Editing a helical minibinder against a SocA-like Panacea domain protein

The target was an antitoxin SocA-like Panacea domain-containing protein from an unclassified Actinoplanes. The site in question was mostly helical, with a long loop running between two of its helices.

Target sequence: MTFRNTYVAPMTTSASSVITAINTRRPGLKPAKQHMLMFFMQGHHLAWRDRALFDEPMHATERAVEIDASADSAEPQITDEAALNTIGYVIARYSALSPADLRTLIQASQPWQTATKPGSESRIEWAHLRDWFQRPDETDDPDDERPNRAEVAAAEAYLTSRARKLAAV

The starting binder, a chain of 78 residues, was: RRKIIYLAIILQRLEKKRDYVEDSGNKDLEELFEILIKLMKDNIDAYLKNGDIDPFRDFDYLIRLYRKFMKSFKKKIK

Backbone model:
Amino acid sequence: MTFRNTYVAPMTTSASSVITAINTRRPGLKPAKQHMLMFFMQGHHLAWRDRALFDEPMHATERAVEIDASADSAEPQITDEAALNTIGYVIARYSALSPADLRTLIQASQPWQTATKPGSESRIEWAHLRDWFQRPDETDDPDDERPNRAEVAAAEAYLTSRARKLAAV
Amino acid sequence: RRKIIYLAIILQRLEKKRDYVEDSGNKDLEELFEILIKLMKDNIDAYLKNGDIDPFRDFDYLIRLYRKFMKSFKKKIK
């Protein structure tokens, strides 16, 4: 085995292995929420590593997304550090959101909306997902204006107050 | 440290839009707004707890979502 091999598909994880990793870290999540978290895992992984976390197709549904993966398969544990980092990041940042919240984020995304257009096979394309999760393509939005002194002061006050409250716990 | 201040500024700007969002009567927009607020607050808290050396890698996608929200918000006003 060599890490130079671009055909190292066995090092690429599967959707079932990702579901197992989710269950280990957050037992009791329903399949729909697991799939919604995997939408974010795949998107961030594509954006950070320029490769898929898993190869199974993801389809846009009324509920959000569905991935054809069997959770009952005996799967090898994921050992790829990049994959584990992506999974851990998404669980830490998104798993506290409700299924309804996750659905709203997914449905607001361009990859999901594109997949639901007539003539689409509902397949969420990895290229669209990667583009959505990368840094913004355009930076001329006037709502990103340079901050004024009052905004900086308010932000510093917020951060100071928040740090104090977190330390007191 | 300066990058976390920028994320907090974006959070403050979002909070200033709360009345507009509530007055819009658009439940989908209200839901997206509240999710963005929660995500930004949670990411700021994670940074403050962990002292992360590269915290803005954690926030880049929230900034993209914020910009997508603002485009949708402007379209709904028209």

Every structure and binding verdict here was computed, with no measured affinity behind it. Each mutant was made from the best design so far, the baseline, and compared with it. The first baseline could not be placed on the target with confidence.

1. K68G, in the binder's third helix, left predicted binding about where it was. The lysine had no reliable contacts to lose, and the glycine only grazed target W132. With no side chain, it offered that ring very little surface. The starting design remained the baseline.

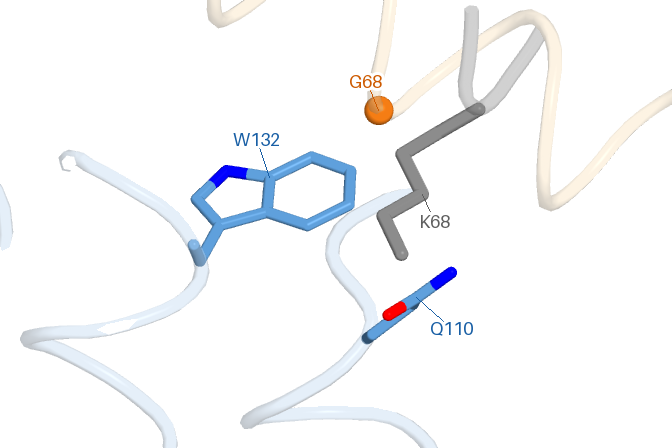
K68G near target Q110 and W132, with the old side chain gray, the new one orange and target residues blue, as in all the close-ups. The close-ups each come from a single predicted structure, whose polar contacts are dashed; some don't hold up in repeat predictions, and the text doesn't count them.

2. I9A, in the first helix, made no appreciable difference to predicted binding. Neither version settled into a trustworthy pose, so trimming the isoleucine to a methyl group said little about this position. The edit was dropped.

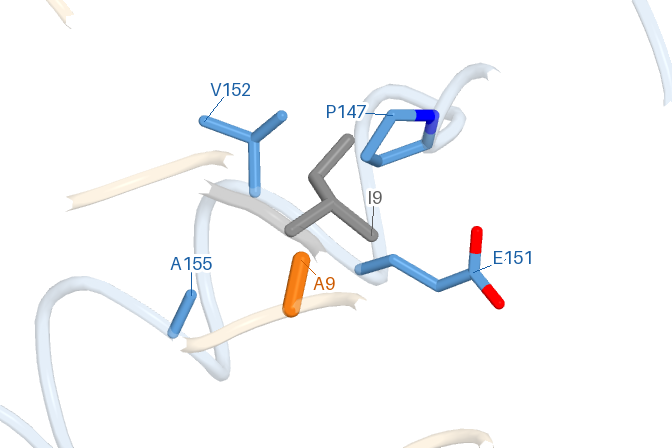
I9A with target P147, E151, V152 and A155.

3. I35Y/R64T was also level with the baseline as a predicted binder. It put an aromatic ring on the second helix and took a positive charge off the third, but the placement stayed too uncertain to assign contacts. Neither edit was kept.

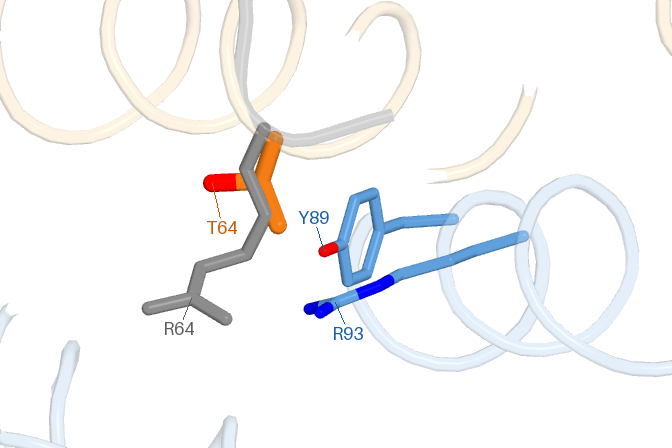
R64T with target Y89 and R93, the two binders superimposed.

4. With R64N, expected binding was again essentially unchanged. A short, neutral amide replaced the long, charged arginine, and there was still no dependable pose in which to compare them. R64 stayed.

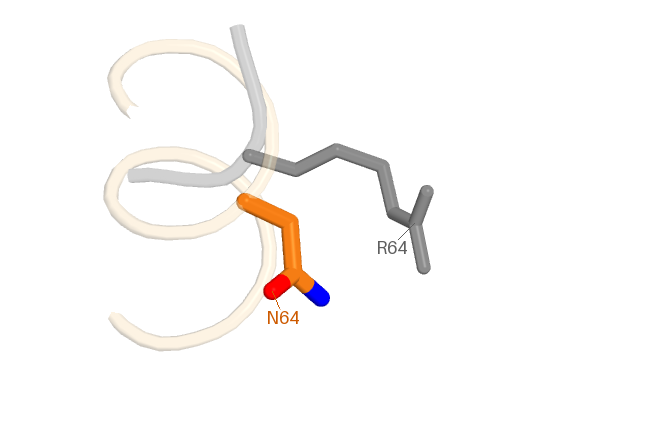
R64N in the superimposed binders, with no target residue near enough to draw.

5. L48I, in the second helix, gave a better predicted binder. A defined pose emerged, with I48 resting against target R162, A163 and L166. Isoleucine has the same atoms as leucine but branches closer to the backbone, a shape that may have suited this nonpolar patch, which included the stem of the arginine. Why so small a change settled the whole binder was not evident from the contacts. This mutant became the baseline.

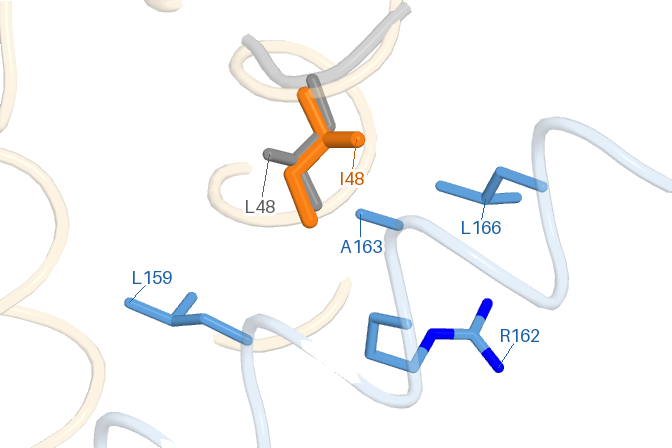
L48I with target L159, R162, A163 and L166, the two binders superimposed.

6. A8M was expected to be a far weaker binder. In the baseline, A8 on the first helix had nestled against target A155 and L159; with methionine, the pose became unreliable. Alanine lets two helices approach closely, and the longer side chain probably had nowhere to go. The alanine was retained.

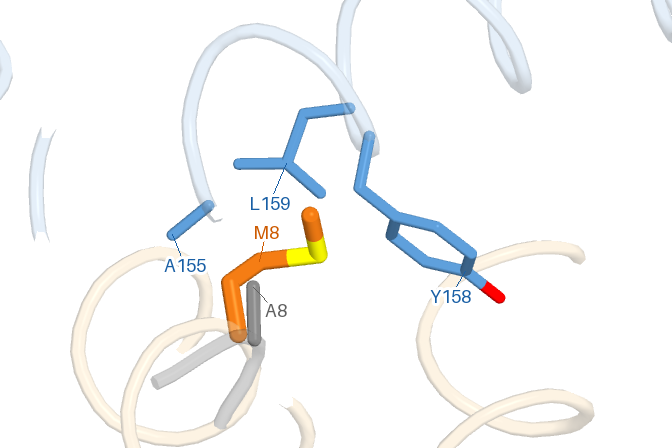
A8M with target A155, Y158 and L159, the two binders superimposed.

7. The double edit R2L/L11E made a poorer predicted binder. Both positions lay in the first helix, where R2 had formed a salt bridge with target E81 and touched L84 and N85, while L11 had leaned on target Y158. One edit removed a charge pair, and the other put a charge where a hydrophobic contact had been. Either could have cost the mutant its defined pose, and both were discarded.

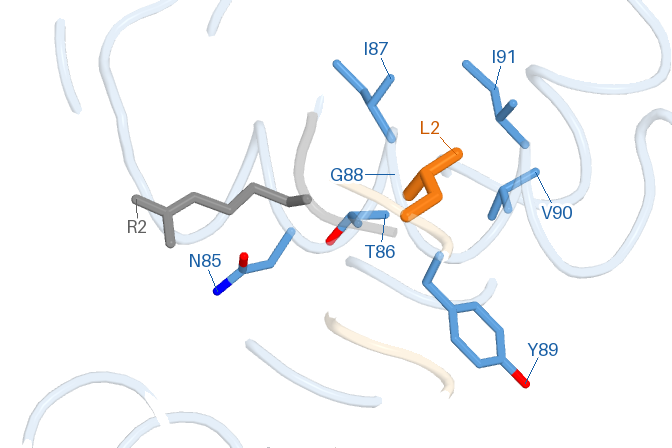
R2L beside target residues N85 through I91, the two binders superimposed.

8. I9Y was expected to bind more weakly than the baseline. I9 now had identifiable partners, target Y89 and P147, and the tyrosine mutant could no longer be placed reliably. A large, rigid ring with a polar tip may have fitted badly in a space occupied by a compact hydrocarbon. I9 stayed.

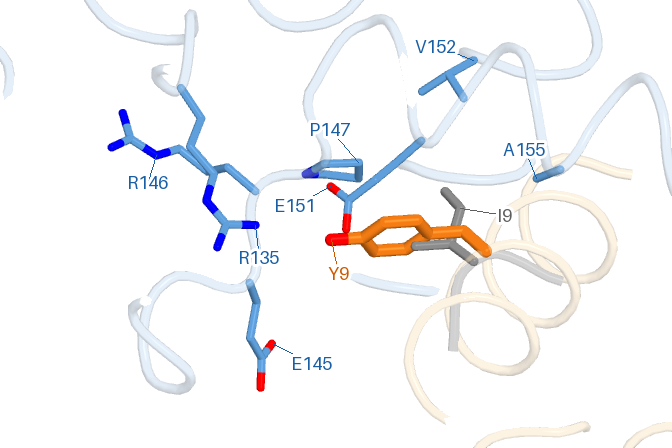
I9Y with target R135, P147, E151, V152 and A155, the two binders superimposed.

9. I9M likewise yielded a poorer predicted binder. The packing against target Y89 and P147 again gave way to an uncertain pose. Methionine is hydrophobic and flexible, so this result and the tyrosine result together suggested that isoleucine's short, branched shape mattered. Alanine had been tried only when there was no pose to disturb. The baseline was unchanged.

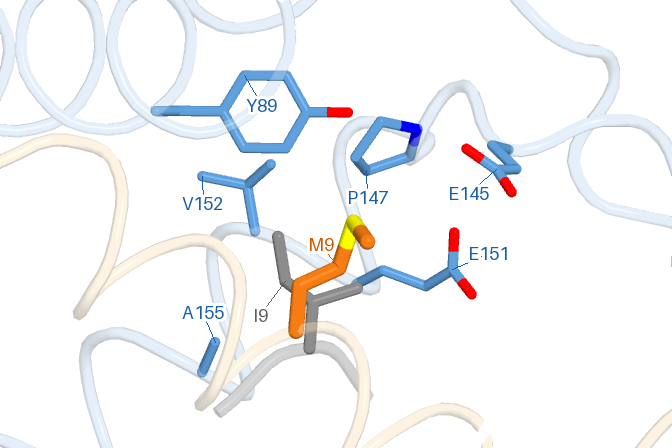
I9M with target Y89, P147, E151, V152 and A155, the two binders superimposed.

10. E31R, in the second helix, was expected to be a stronger binder. The glutamate had made no consistent contact, whereas the arginine just reached target D101 and T104. Reversing the charge near an aspartate plausibly helped, but the binder also shifted. Its I9 picked up target E151 and V152, and its Q12 hydrogen-bonded to the backbone of target A154, while its R2 left target E81, L84 and N85. The gain may have come from this reseating as much as from the light new contact. E31R was carried forward.

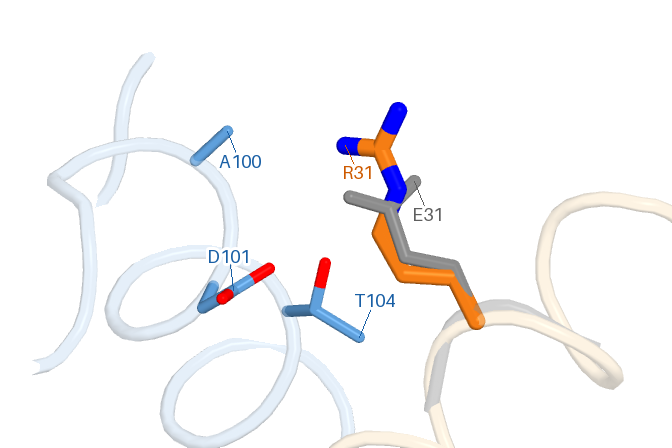
E31R with target A100, D101 and T104, the two binders superimposed.

11. Y61F, in the third helix, was neither a better nor a poorer predicted binder. The tyrosine had lain against target H44 and F133, and the phenylalanine met target Y94 instead. Binder Y6, R31 and F69 gained contacts, while binder D58 lost its hold on target Y89 and binder R64 lost a hydrogen bond to the backbone of target W132. These changes appeared to cancel, and Y61 was kept.

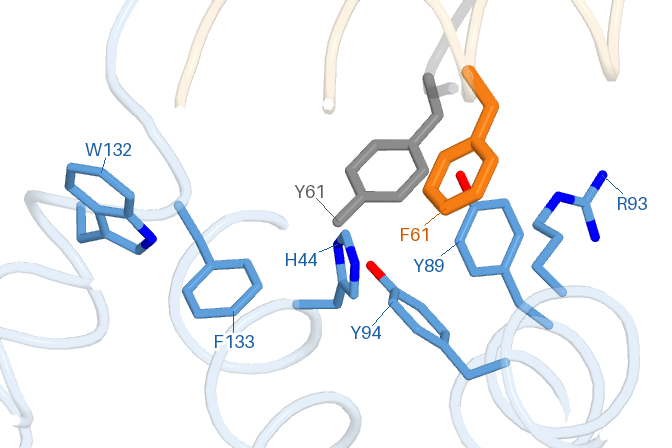
Y61F with target H44, Y89, R93, Y94, W132 and F133.

12. D58Q, also in the third helix, produced a better predicted binder. The aspartate had packed against and hydrogen-bonded to target Y89, and formed a salt bridge with R93. Glutamine gave up that salt bridge but stayed against Y89, with a backbone hydrogen bond, and added a hydrogen bond to target Y94. Binder R57 also met Y89, although binder L65 and F69 lost contacts. A longer amide, able to both donate and accept hydrogen bonds, seemed to suit these tyrosines. The mutant became the baseline.

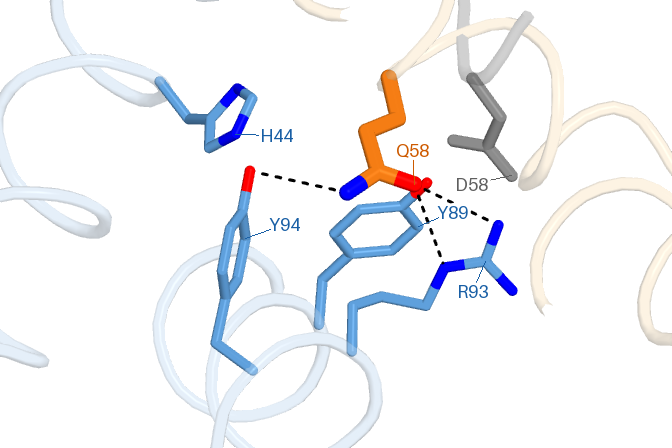
D58Q with target H44, Y89, R93 and Y94.

13. R67A/K68E, two neighboring edits in the third helix, was expected to be a much stronger binder. R67 had touched target P136 and T139 and paired with D144, whereas the small alanine sat against target P142. Position 68 packed against target W132 as either lysine or glutamate. Elsewhere, binder I5, D42 and I53 gained contacts with target L159, R93 and Y89, respectively, while binder A8 and L32 lost some packing. Less bulk beside the loop may have allowed a better seating, but the charge reversal could also have contributed, and neither edit was tested alone. Both entered the baseline.

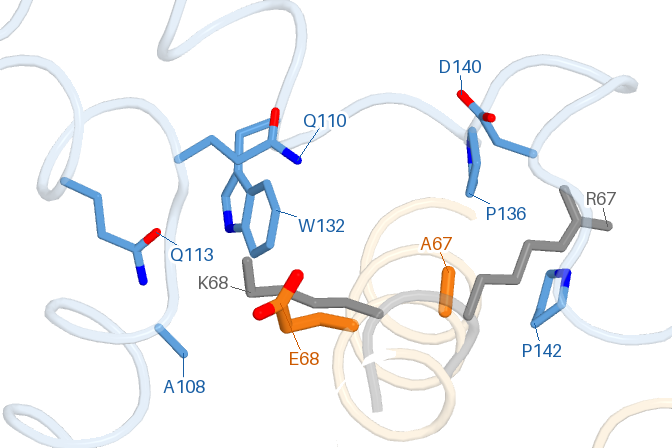
R67A/K68E with target Q110, W132, P136, D140 and P142.

14. R64N, made on this baseline, was a far poorer predicted binder. The arginine had hydrogen-bonded to the backbone of target D131, W132 and Q134, formed a salt bridge with D131 and packed against W132 and P136. Asparagine merely rested against Q134 and R135, apparently lacking the reach and charge for that network. Binder I5, D42 and I53 also lost their recent gains, and new contacts elsewhere did not compensate. The same edit had been neutral in mutant 4, presumably because there was no settled interface to damage. R64 was retained.

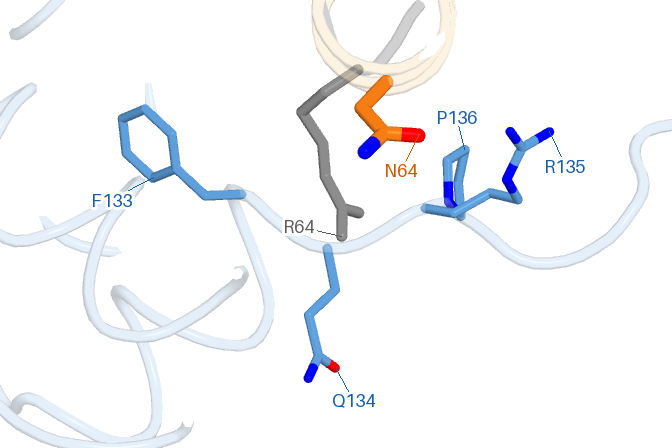
R64N with target F133, Q134, R135 and P136, the two binders superimposed.

15. R57K/Y61F was expected to be a weaker binder. On the third helix, lysine kept the arginine's packing against target W48 and Y89 and its backbone hydrogen bond to W48. It lost a hydrogen bond to target N85, but also escaped the nearby like charge of target R49. Phenylalanine kept all of the tyrosine's neighbors, target F40, H44, Y94 and F133. Binder I5 and I53 lost some packing while binder Y6, A8 and M70 gained contacts, leaving no clear explanation for the decline. Neither edit was adopted.

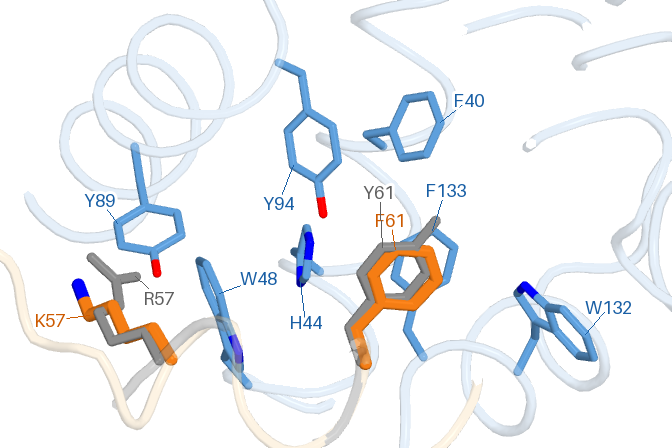
R57K/Y61F with target F40, H44, W48, Y89, Y94 and F133.

16. R57K/K74R came out about even with the baseline in predicted binding. K57 again held target W48 and Y89 without the bond to N85. Farther along the third helix, K74 had only brushed target P142, and the arginine hydrogen-bonded to that residue's backbone. The extra bond brought no evident net benefit, so the baseline stood.

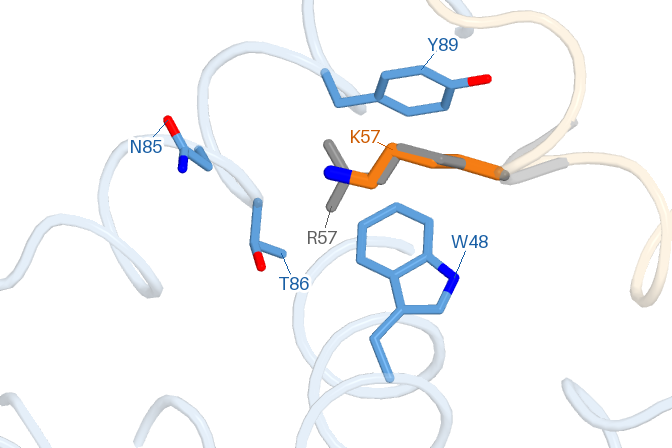
R57K with target W48, N85, T86 and Y89.

17. R57K alone left expected binding much the same. The contacts with target W48 and Y89 survived, and losing the N85 bond may have been offset by relief from target R49. That pointed to Y61F, on this baseline or in combination with the lysine, as the likely trouble in mutant 15, even though it had been tolerated in mutant 11. R57 stayed.

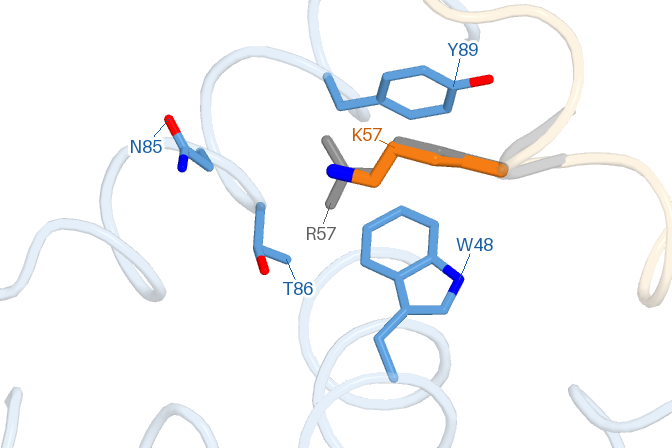
R57K on its own, with target W48, N85, T86 and Y89.

18. I5V/R31E gave a much poorer predicted binder. On the first helix, I5 had packed against target E156 and L159; on the second, R31 had by now formed a salt bridge with target D101 and lay against T104. The mutant had no credible pose. Valine shortened a packing side chain, and glutamate put a negative charge near an aspartate. The charge argument agreed with mutant 10, but the two edits could not be separated, and both were rejected.

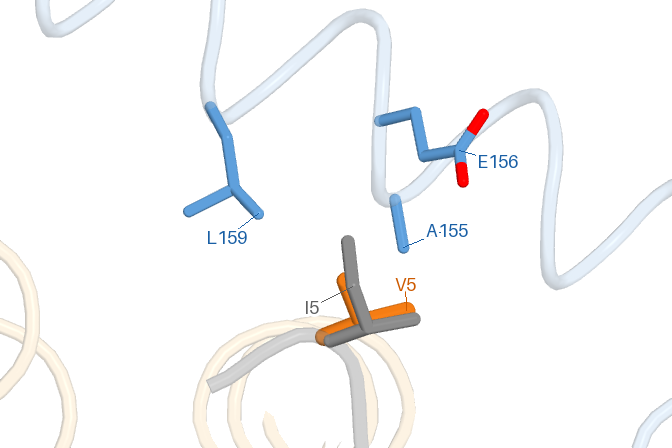
I5V with target A155, E156 and L159.

The best design overall was mutant 13, carrying E31R/L48I/D58Q/R67A/K68E. It was a far better predicted binder than the start, with a confidently modelled interface.

Final sequence: RRKIIYLAIILQRLEKKRDYVEDSGNKDLERLFEILIKLMKDNIDAYIKNGDIDPFRQFDYLIRLYAEFMKSFKKKIK

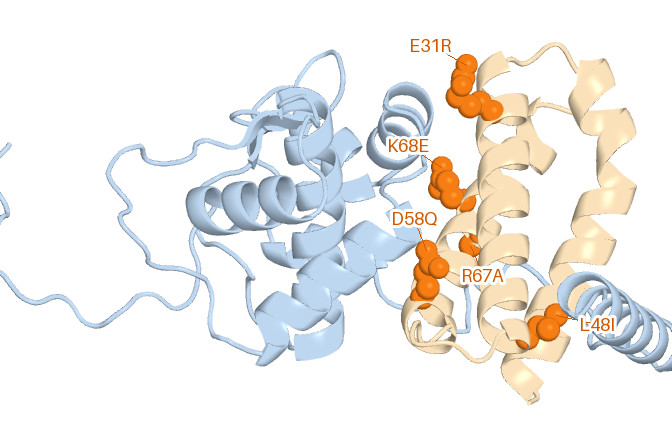
The whole final complex, with the target pale blue, the binder pale orange and the side chains that differ from the start as orange spheres.

So what did this target want? Along its helix from E151 to L166, the predictions favored closely fitted nonpolar side chains: a small alanine at binder position 8, and isoleucines at 9 and 48. Binder I5 and L11 also packed there, though neither was tested alone. In the target's aromatic region, the predictions favored glutamine over aspartate at binder position 58, beside target Y89 and Y94, and keeping binder Y61 against target F40, H44, Y94 and F133.

Two binder arginines were favored at target aspartates: R31 facing D101, and R64 facing D131 and the neighboring backbone. Binder A67 and E68 were favored as a pair, against target P142 and W132, while position 57 accepted arginine or lysine.

The predictions argued against extra bulk at binder position 8, tyrosine or methionine at 9, a negative charge at 31 and a short, neutral side chain at 64. They did not reward salt bridges for their own sake, since two of the improvements gave one up at the edited position.